Side-chain edits in a minibinder for mitochondrial single-stranded DNA-binding protein

A phenylalanine projected from a strand of the target, mitochondrial single-stranded DNA-binding protein, and a helix of the 67-residue starting minibinder lay across its ring. Around it, the site mixed aliphatic side chains with polar and charged ones. All structures here were computed, and every verdict on binding is a prediction from a modeled interface, not a measurement.

Target sequence: MFRRPVLQVFRQFVRQESEVASSLVLERSLNRVQLLGRVGQDPVMRQVEGKNPVTIFSLATNEMWRSGDNEAYQMGDVSQKTTWHRISVFRPGLRDVAYQYVKKGARIFVEGKVDYGEYMDKNNVRRQATTIIADNIIFLSDQAREKPLNG

Starting binder: GVHLYDANGNPLEPESDEERELLRQLAEVIGPDAPAEIFISADPAERVAFLRQALPTLREIFEAENQ

Here is the predicted structure of the unmutated complex.
């Protein structure tokens, strides 16, 4: 609906028409995450009664970093850090594709947004429920793939 | 090669020169003989927006792997 010209007019209108103009200027934000990694387990689909289903899987990324605070520049002091990301797919269609075609070990590029959720568990402890909500997925070949989706 | 599919697994064809160029560049990045399957919107504008965003990141990563 809104385009770049509408945003300019909106700013003018707010400053000229209302004492609450500062509260009417809506700033745009960015919440985008890109991940390239390996799938940890085959996906699961979960559905809470009365809600839309979701496909969930884990994606591992690795990075190299040095241990401690030394100025080590030799490879001997380098560690790998594996981070497991929870990926949630709610978008209809993509949810089903992810459930059917995401497999353990697959190399996947995921683009989406981060969602920070919290809940109180049964012991009244605050727990994080962070997930990456996927908007787009690229399945990358693992060289050994025998049956492409189109054939 | 890079293959596009809609959410139901039906093949999609690129519909603009920009989309074709972005897909060509993606194929160069991942290797022309390496298959990649993209499940993506049937809306061409959404496809172009996604490819524009994803390609620089993939290029950086794959170039670092190949040195």
């Amino acid at each position: 609906m809104f385009r770049r010209p509408v945003l300019q007019v909106f700013r003018q209108f707010v400053r000229q028409e209302s004492e609450v103009a500062s509260s009417l200027v809506l700033e745009r934000s960015l919440n985008r995450v890109q991940l390239l990694g390996r799938v940890g387990q085959d996906p699961v689909m979960r559905q809470v009664e009365g809600k839309n289903p979701v496909t969930i899987f884990s994606l591992a990324t690795n990075e190299m970093w040095r241990s401690g605070d030394n100025e080590a520049y030799q490879m001997g002091d380098v560690s790998q850090k594996t981070t497991w990301h929870r990926i949630s797919v709610f978008r209809p269609g993509l949810r089903d594709v992810a459930y059917q075609y995401v497999k353990k070990g697959a190399r996947i590029f995921v683009e989406g947004k981060v969602d920070y959720g919290e809940y109180m568990d049964k012991n009244n402890v605050r727990r994080q429920a962070t997930t990456i909500i996927a908007d787009n997925i690229i399945f990358l070949s693992d060289q050994a793939r025998e049956k492409p989706l189109n054939g | 090669g890079v293959h596009l599919y809609d959410a139901n697994g039906n093949p999609l064809e690129p519909e603009s020169d920009e989309e074709r160029e972005l897909l060509r560049q993606l194929a160069e990045v991942i290797g022309p003989d390496a298959p990649a399957e993209i499940f993506i919107s049937a809306d061409p504008a959404e496809r172009v927006a996604f490819l524009r965003q994803a390609l620089p990141t993939l290029r950086e990563i794959f170039e670092a792997e190949n040195q």

Each step made one edit to the parent, the best design at that point. An edit was carried forward only where stated.

Step 1. The edit I38->M changed a binder strand residue that rested against target I138. Predicted binding with I38->M held. Methionine met the same residue, although binder Q53 lost its backbone hydrogen bond to target Q34. A flexible nonpolar chain apparently served as well as a branched one.

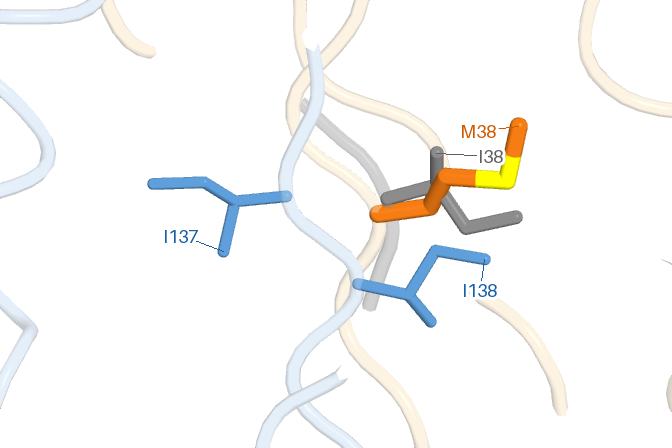
I38->M beside target I137 and I138, with the old side chain in gray, the new one in orange and target residues in blue. Here and below, any dashes link polar atoms that lie close in one sampled model; some don't hold up in repeat predictions, and the text doesn't count them.

Step 2. On the binder's second helix, F50->T replaced a ring that touched target F109, E111, N136 and I138. The change did not appreciably alter computed affinity. Threonine gave up that packing and hydrogen-bonded to E111, while binder T57 lost its hydrogen bond to target Q34. The new polar contact may have offset the losses.

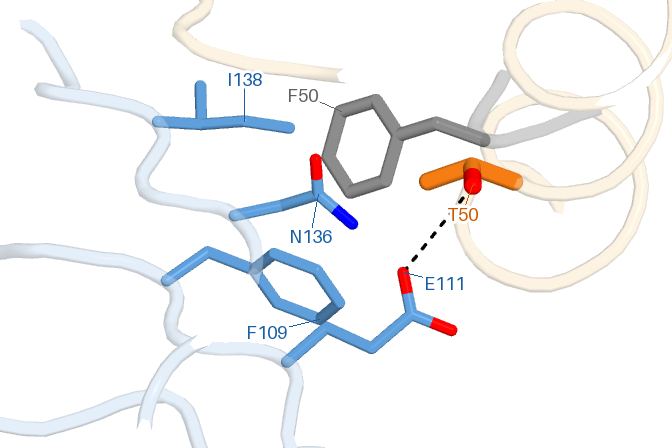
F50->T with target F109, E111, N136 and I138.

Step 3. Further along that helix, binder L58 leaned on the target's phenylalanine, F109, and L58->Q put an amide in its place. The predicted consequence was weaker binding. The variant could not be placed reliably on the target, so its contacts were unknown. A polar group was probably costly to bury against the ring.

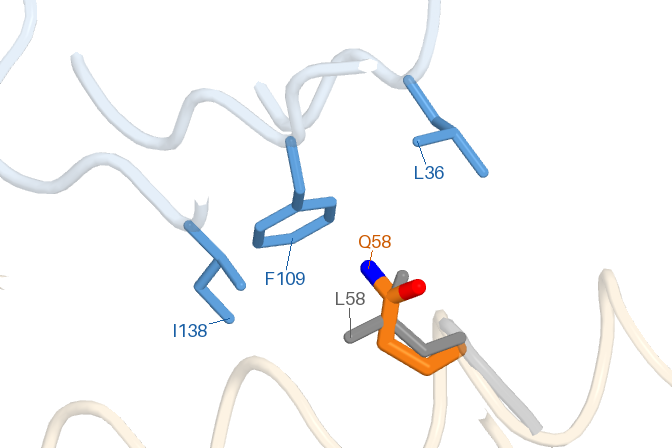
L58->Q laid onto the parent's pose, with target L36, F109 and I138.

Step 4. The edit F39->V shrank a binder strand residue lying against target V97 and F139. Of parent and variant, neither was predicted to be the better binder. Valine kept both contacts, added target L94 and formed a backbone hydrogen bond with target I137. This patch seemed not to require an aromatic ring.

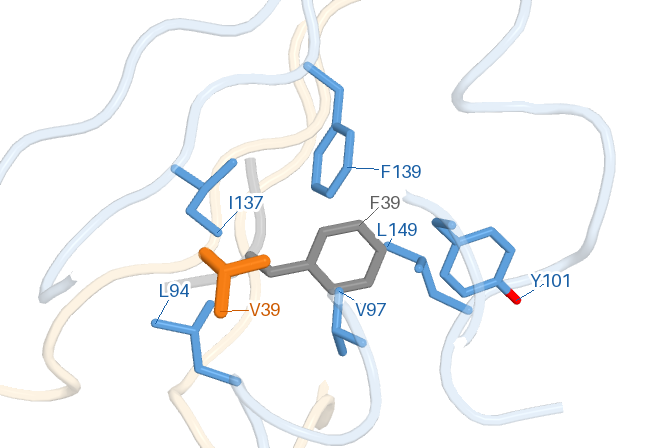
F39->V among target L94, V97, I137 and F139.

Step 5. With I38->Y, a phenol ring replaced the binder isoleucine that touched target I138. Following the edit, the target was expected to be bound about as well as by the parent. Tyrosine reached target I137 as well as I138, suggesting that there was room for bulk here but little reward for it.

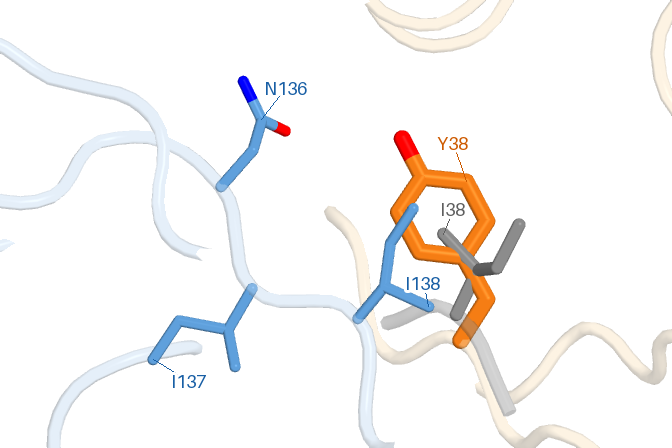
I38->Y with target N136, I137 and I138.

Step 6. The edit F50->Q exchanged the binder ring covering target F109, E111, N136 and I138 for an amide. The prediction: essentially no change in binding. Glutamine stayed against N136 and hydrogen-bonded to the backbone of target D135, and binder L58 gained contact with target L36. As with threonine, new interactions may have balanced lost packing.

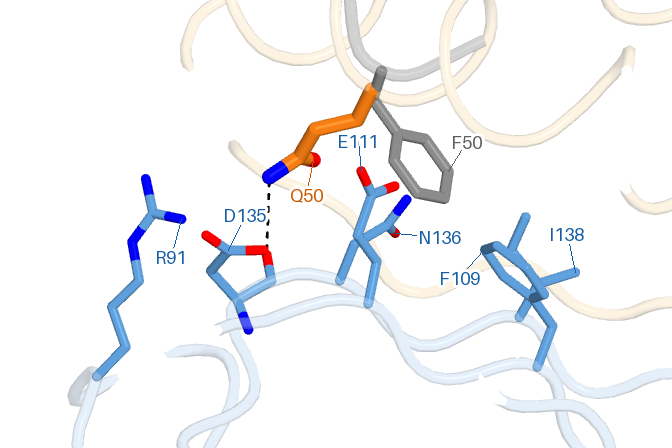
F50->Q with target F109, E111, D135, N136 and I138.

Step 7. The edit L58->Y placed a larger, aromatic side chain where the binder's leucine met target F109. Modeled binding with L58->Y worsened. No dependable pose emerged to show why. Although aromatic rings often pack well together, tyrosine may have been too bulky for this space, or its hydroxyl too polar.

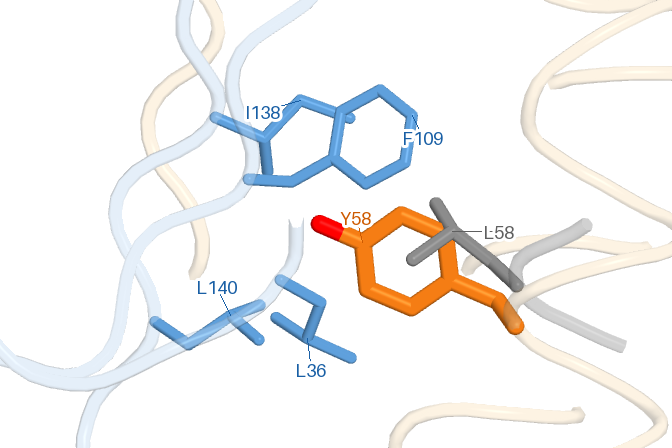
L58->Y with target L36, F109, I138 and L140.

Step 8. The edit L58->V shortened the same binder leucine facing target F109. This change left predicted affinity about where it had been. Valine still touched the ring, and binder T57 now did too. Set beside glutamine and tyrosine, the result suggested that a compact aliphatic character mattered more than exact length.

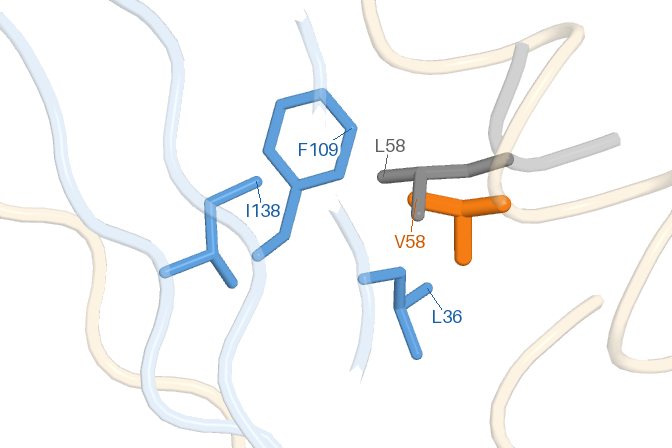
L58->V with target L36, F109 and I138.

Step 9. The edit F50->W enlarged the binder ring that lay over target F109, E111, N136 and I138. As for its consequences, computed binding held. Tryptophan preserved those contacts and added a hydrogen bond to E111, while binder Q53 lost its backbone bond to target Q34. With small, polar and large residues faring alike, position 50 appeared permissive.

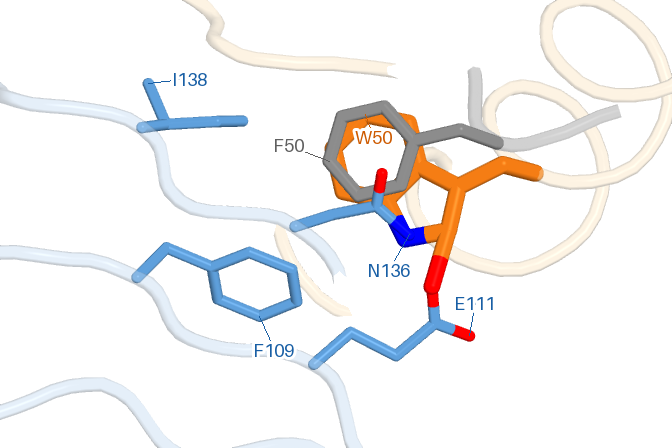
F50->W with target F109, E111, N136 and I138.

Step 10. In the binder's first strand, Y5->Q replaced a tyrosine resting on target L149. Between parent and variant, the prediction favored neither. Glutamine found no stable partner on the target, and the salt bridge from binder E37 to target R145 disappeared. These contacts near the target's C-terminus probably contributed little.

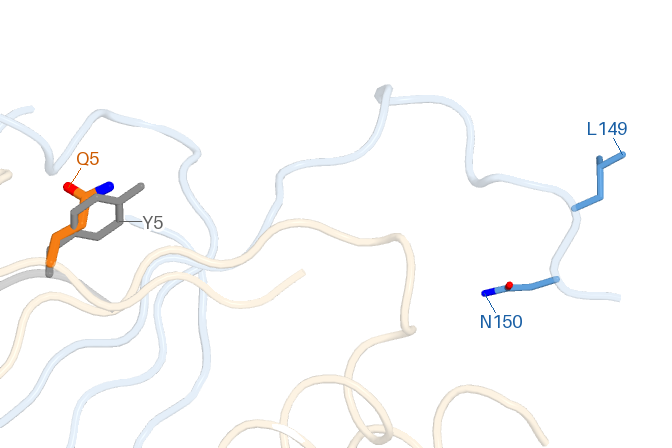
Y5->Q with target L149 and N150.

Step 11. In the binder's third strand, P35->E replaced a proline that sat against target S141. Following this edit, the target was expected to be bound better than by the parent. The backbone of E35 now hydrogen-bonded with that of S141, although binder E37 lost its salt bridge to target R145. Proline has no amide hydrogen to donate, so the gain plausibly came from extended strand pairing more than from glutamate's charge. This variant became the parent.

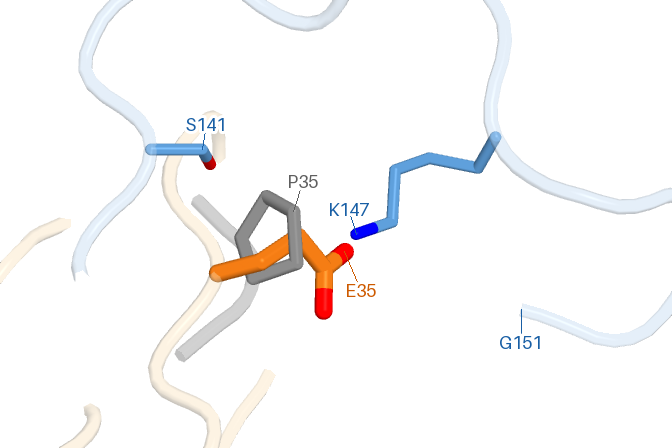
P35->E with target S141, K147 and G151.

Step 12. In the new parent, Q53 on the binder's second helix touched target R32 and made a backbone hydrogen bond to target Q34; Q53->M made its side chain nonpolar. The computed result: much the same binding. Methionine retained both interactions and added packing against target Q34 and E111. Extra nonpolar contact seemed to offer little in such polar surroundings.

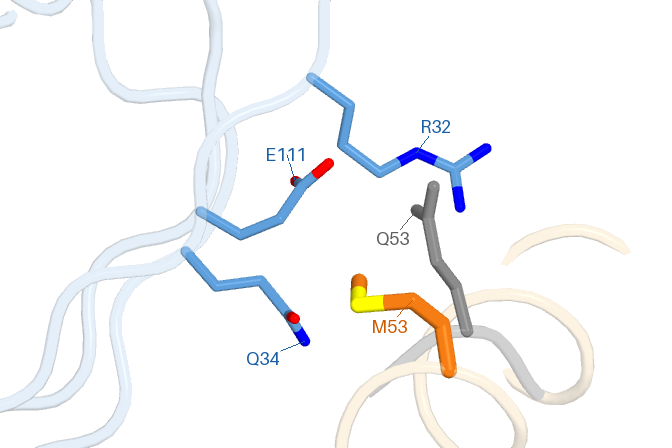
Q53->M with target R32, Q34 and E111.

Step 13. The edit L58->Q, now in a binder carrying E35, again replaced the leucine against target F109. Predicted binding worsened greatly. Once more the model gave no trustworthy arrangement of the complex. The added strand pairing evidently could not make up for a polar residue at this hydrophobic spot.

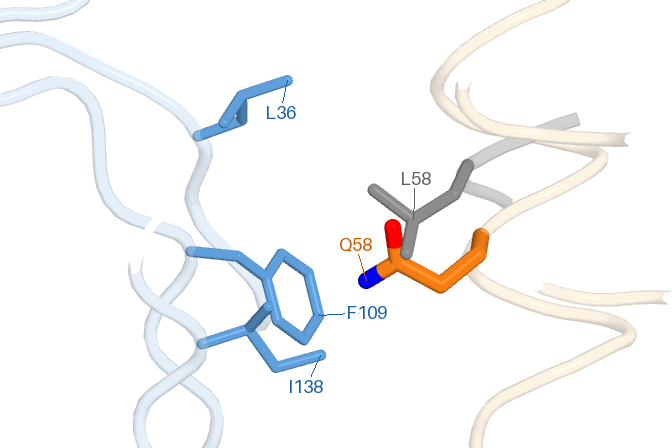
L58->Q with target L36, F109 and I138.

Step 14. The edit F39->L changed a binder residue that touched target V97 and F139 and, in this parent, paired its backbone with target I137. The change made no real difference to modeled affinity. Leucine maintained all of this and also met target L94. Like valine, it probably supplied enough hydrophobic surface to stand in for the ring.

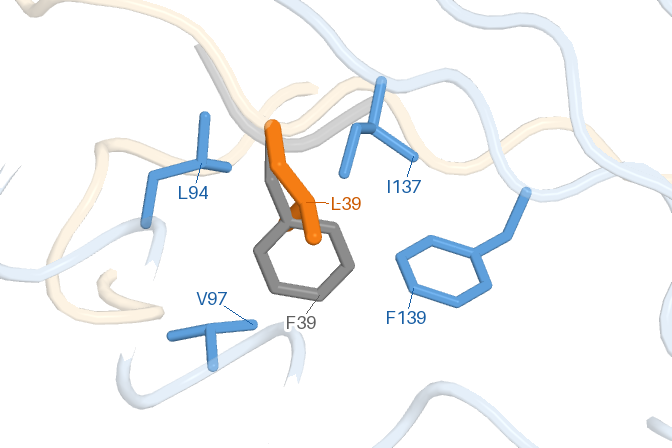
F39->L among target L94, V97, I137 and F139.

Step 15. The edit Q53->R introduced a positive charge where the binder's glutamine touched target R32 and made a backbone hydrogen bond to target Q34. The predicted consequence was much stronger binding. Arginine kept those contacts, lay against target E111 and formed a salt bridge with it. Since methionine had reached E111 without benefit, charge pairing was the likely cause, apparently outweighing repulsion from nearby R32. R53 was carried forward with E35.

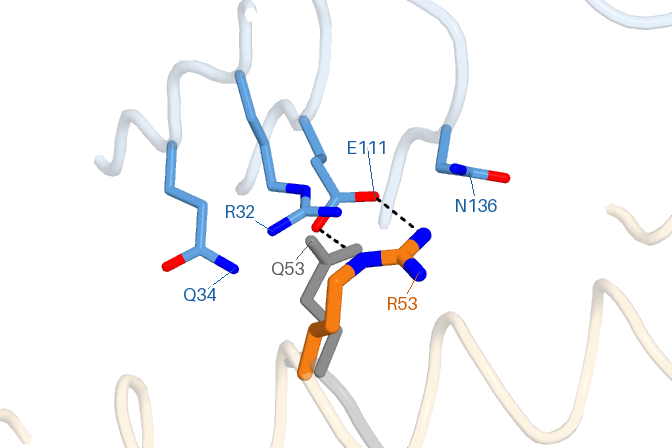
Q53->R with target R32, Q34, E111 and N136.

Step 16. In a binder loop, A7->H replaced a small alanine that touched target G93. Of the two designs, the better predicted binder was the variant. Histidine hydrogen-bonded to target R91, N136 and the backbone of D135, nestled against R91 and L94, and paired its own backbone with that of L94. Elsewhere, binder E37 gained packing with target F139, and binder F39 with target L94. Binder R53 lost its backbone bond to target Q34 and its packing against target E111, but kept the salt bridge. An imidazole can both donate and accept hydrogen bonds, which probably suited this polar pocket. The edit was kept.

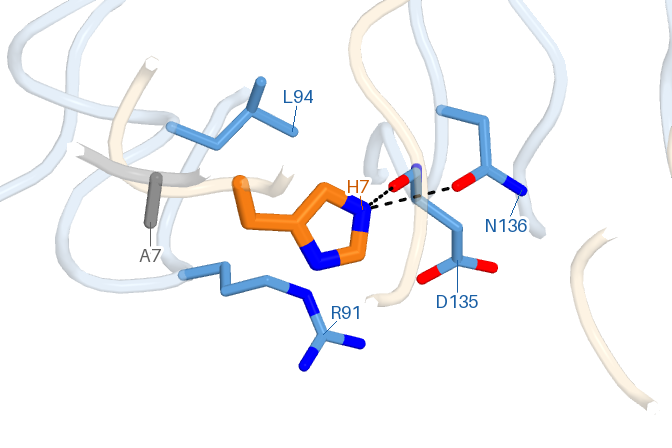
A7->H with target R91, L94, D135 and N136, the earlier binder laid onto the new pose.

The best design overall combined P35->E, Q53->R and A7->H. Its interface was modeled with confidence, and it was predicted to bind far better than the start.

Final binder: GVHLYDHNGNPLEPESDEERELLRQLAEVIGPDAEAEIFISADPAERVAFLRRALPTLREIFEAENQ

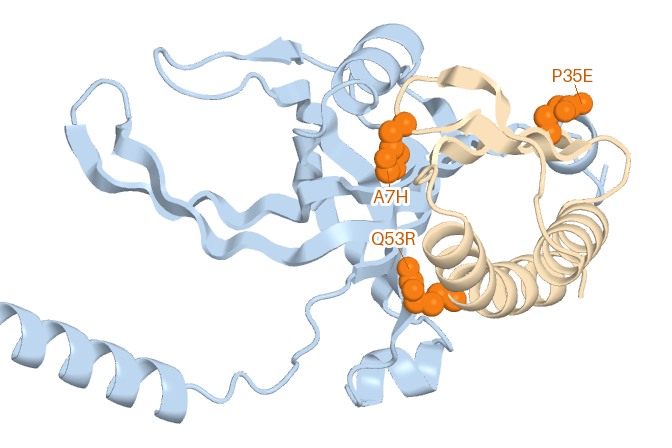
The final complex, with the target in pale blue, the binder in pale orange and side chains that differ from the start as orange spheres.

For this target, the predictions favored a binder strand whose backbone at positions 35, 37 and 39 paired with target S141, F139 and I137, alongside a helix covering target F109. Binder position 58, facing that ring, did best with a compact aliphatic residue, leucine or valine. Around this core, the models preferred specific polar partners: arginine at binder position 53 for target E111, and histidine at binder position 7 for target R91, D135 and N136.

Binder positions 38 and 39 accepted various largely hydrophobic side chains, and positions 5 and 50 tolerated polar ones; added bulk at 38 or 50 brought no predicted gain. Binder I61, F62 and E65 met target L36, L140 and R107, respectively, but were never varied. The choices the predictions argued against were proline at binder position 35, where the backbone could otherwise pair, and a polar or bulky aromatic side chain at position 58.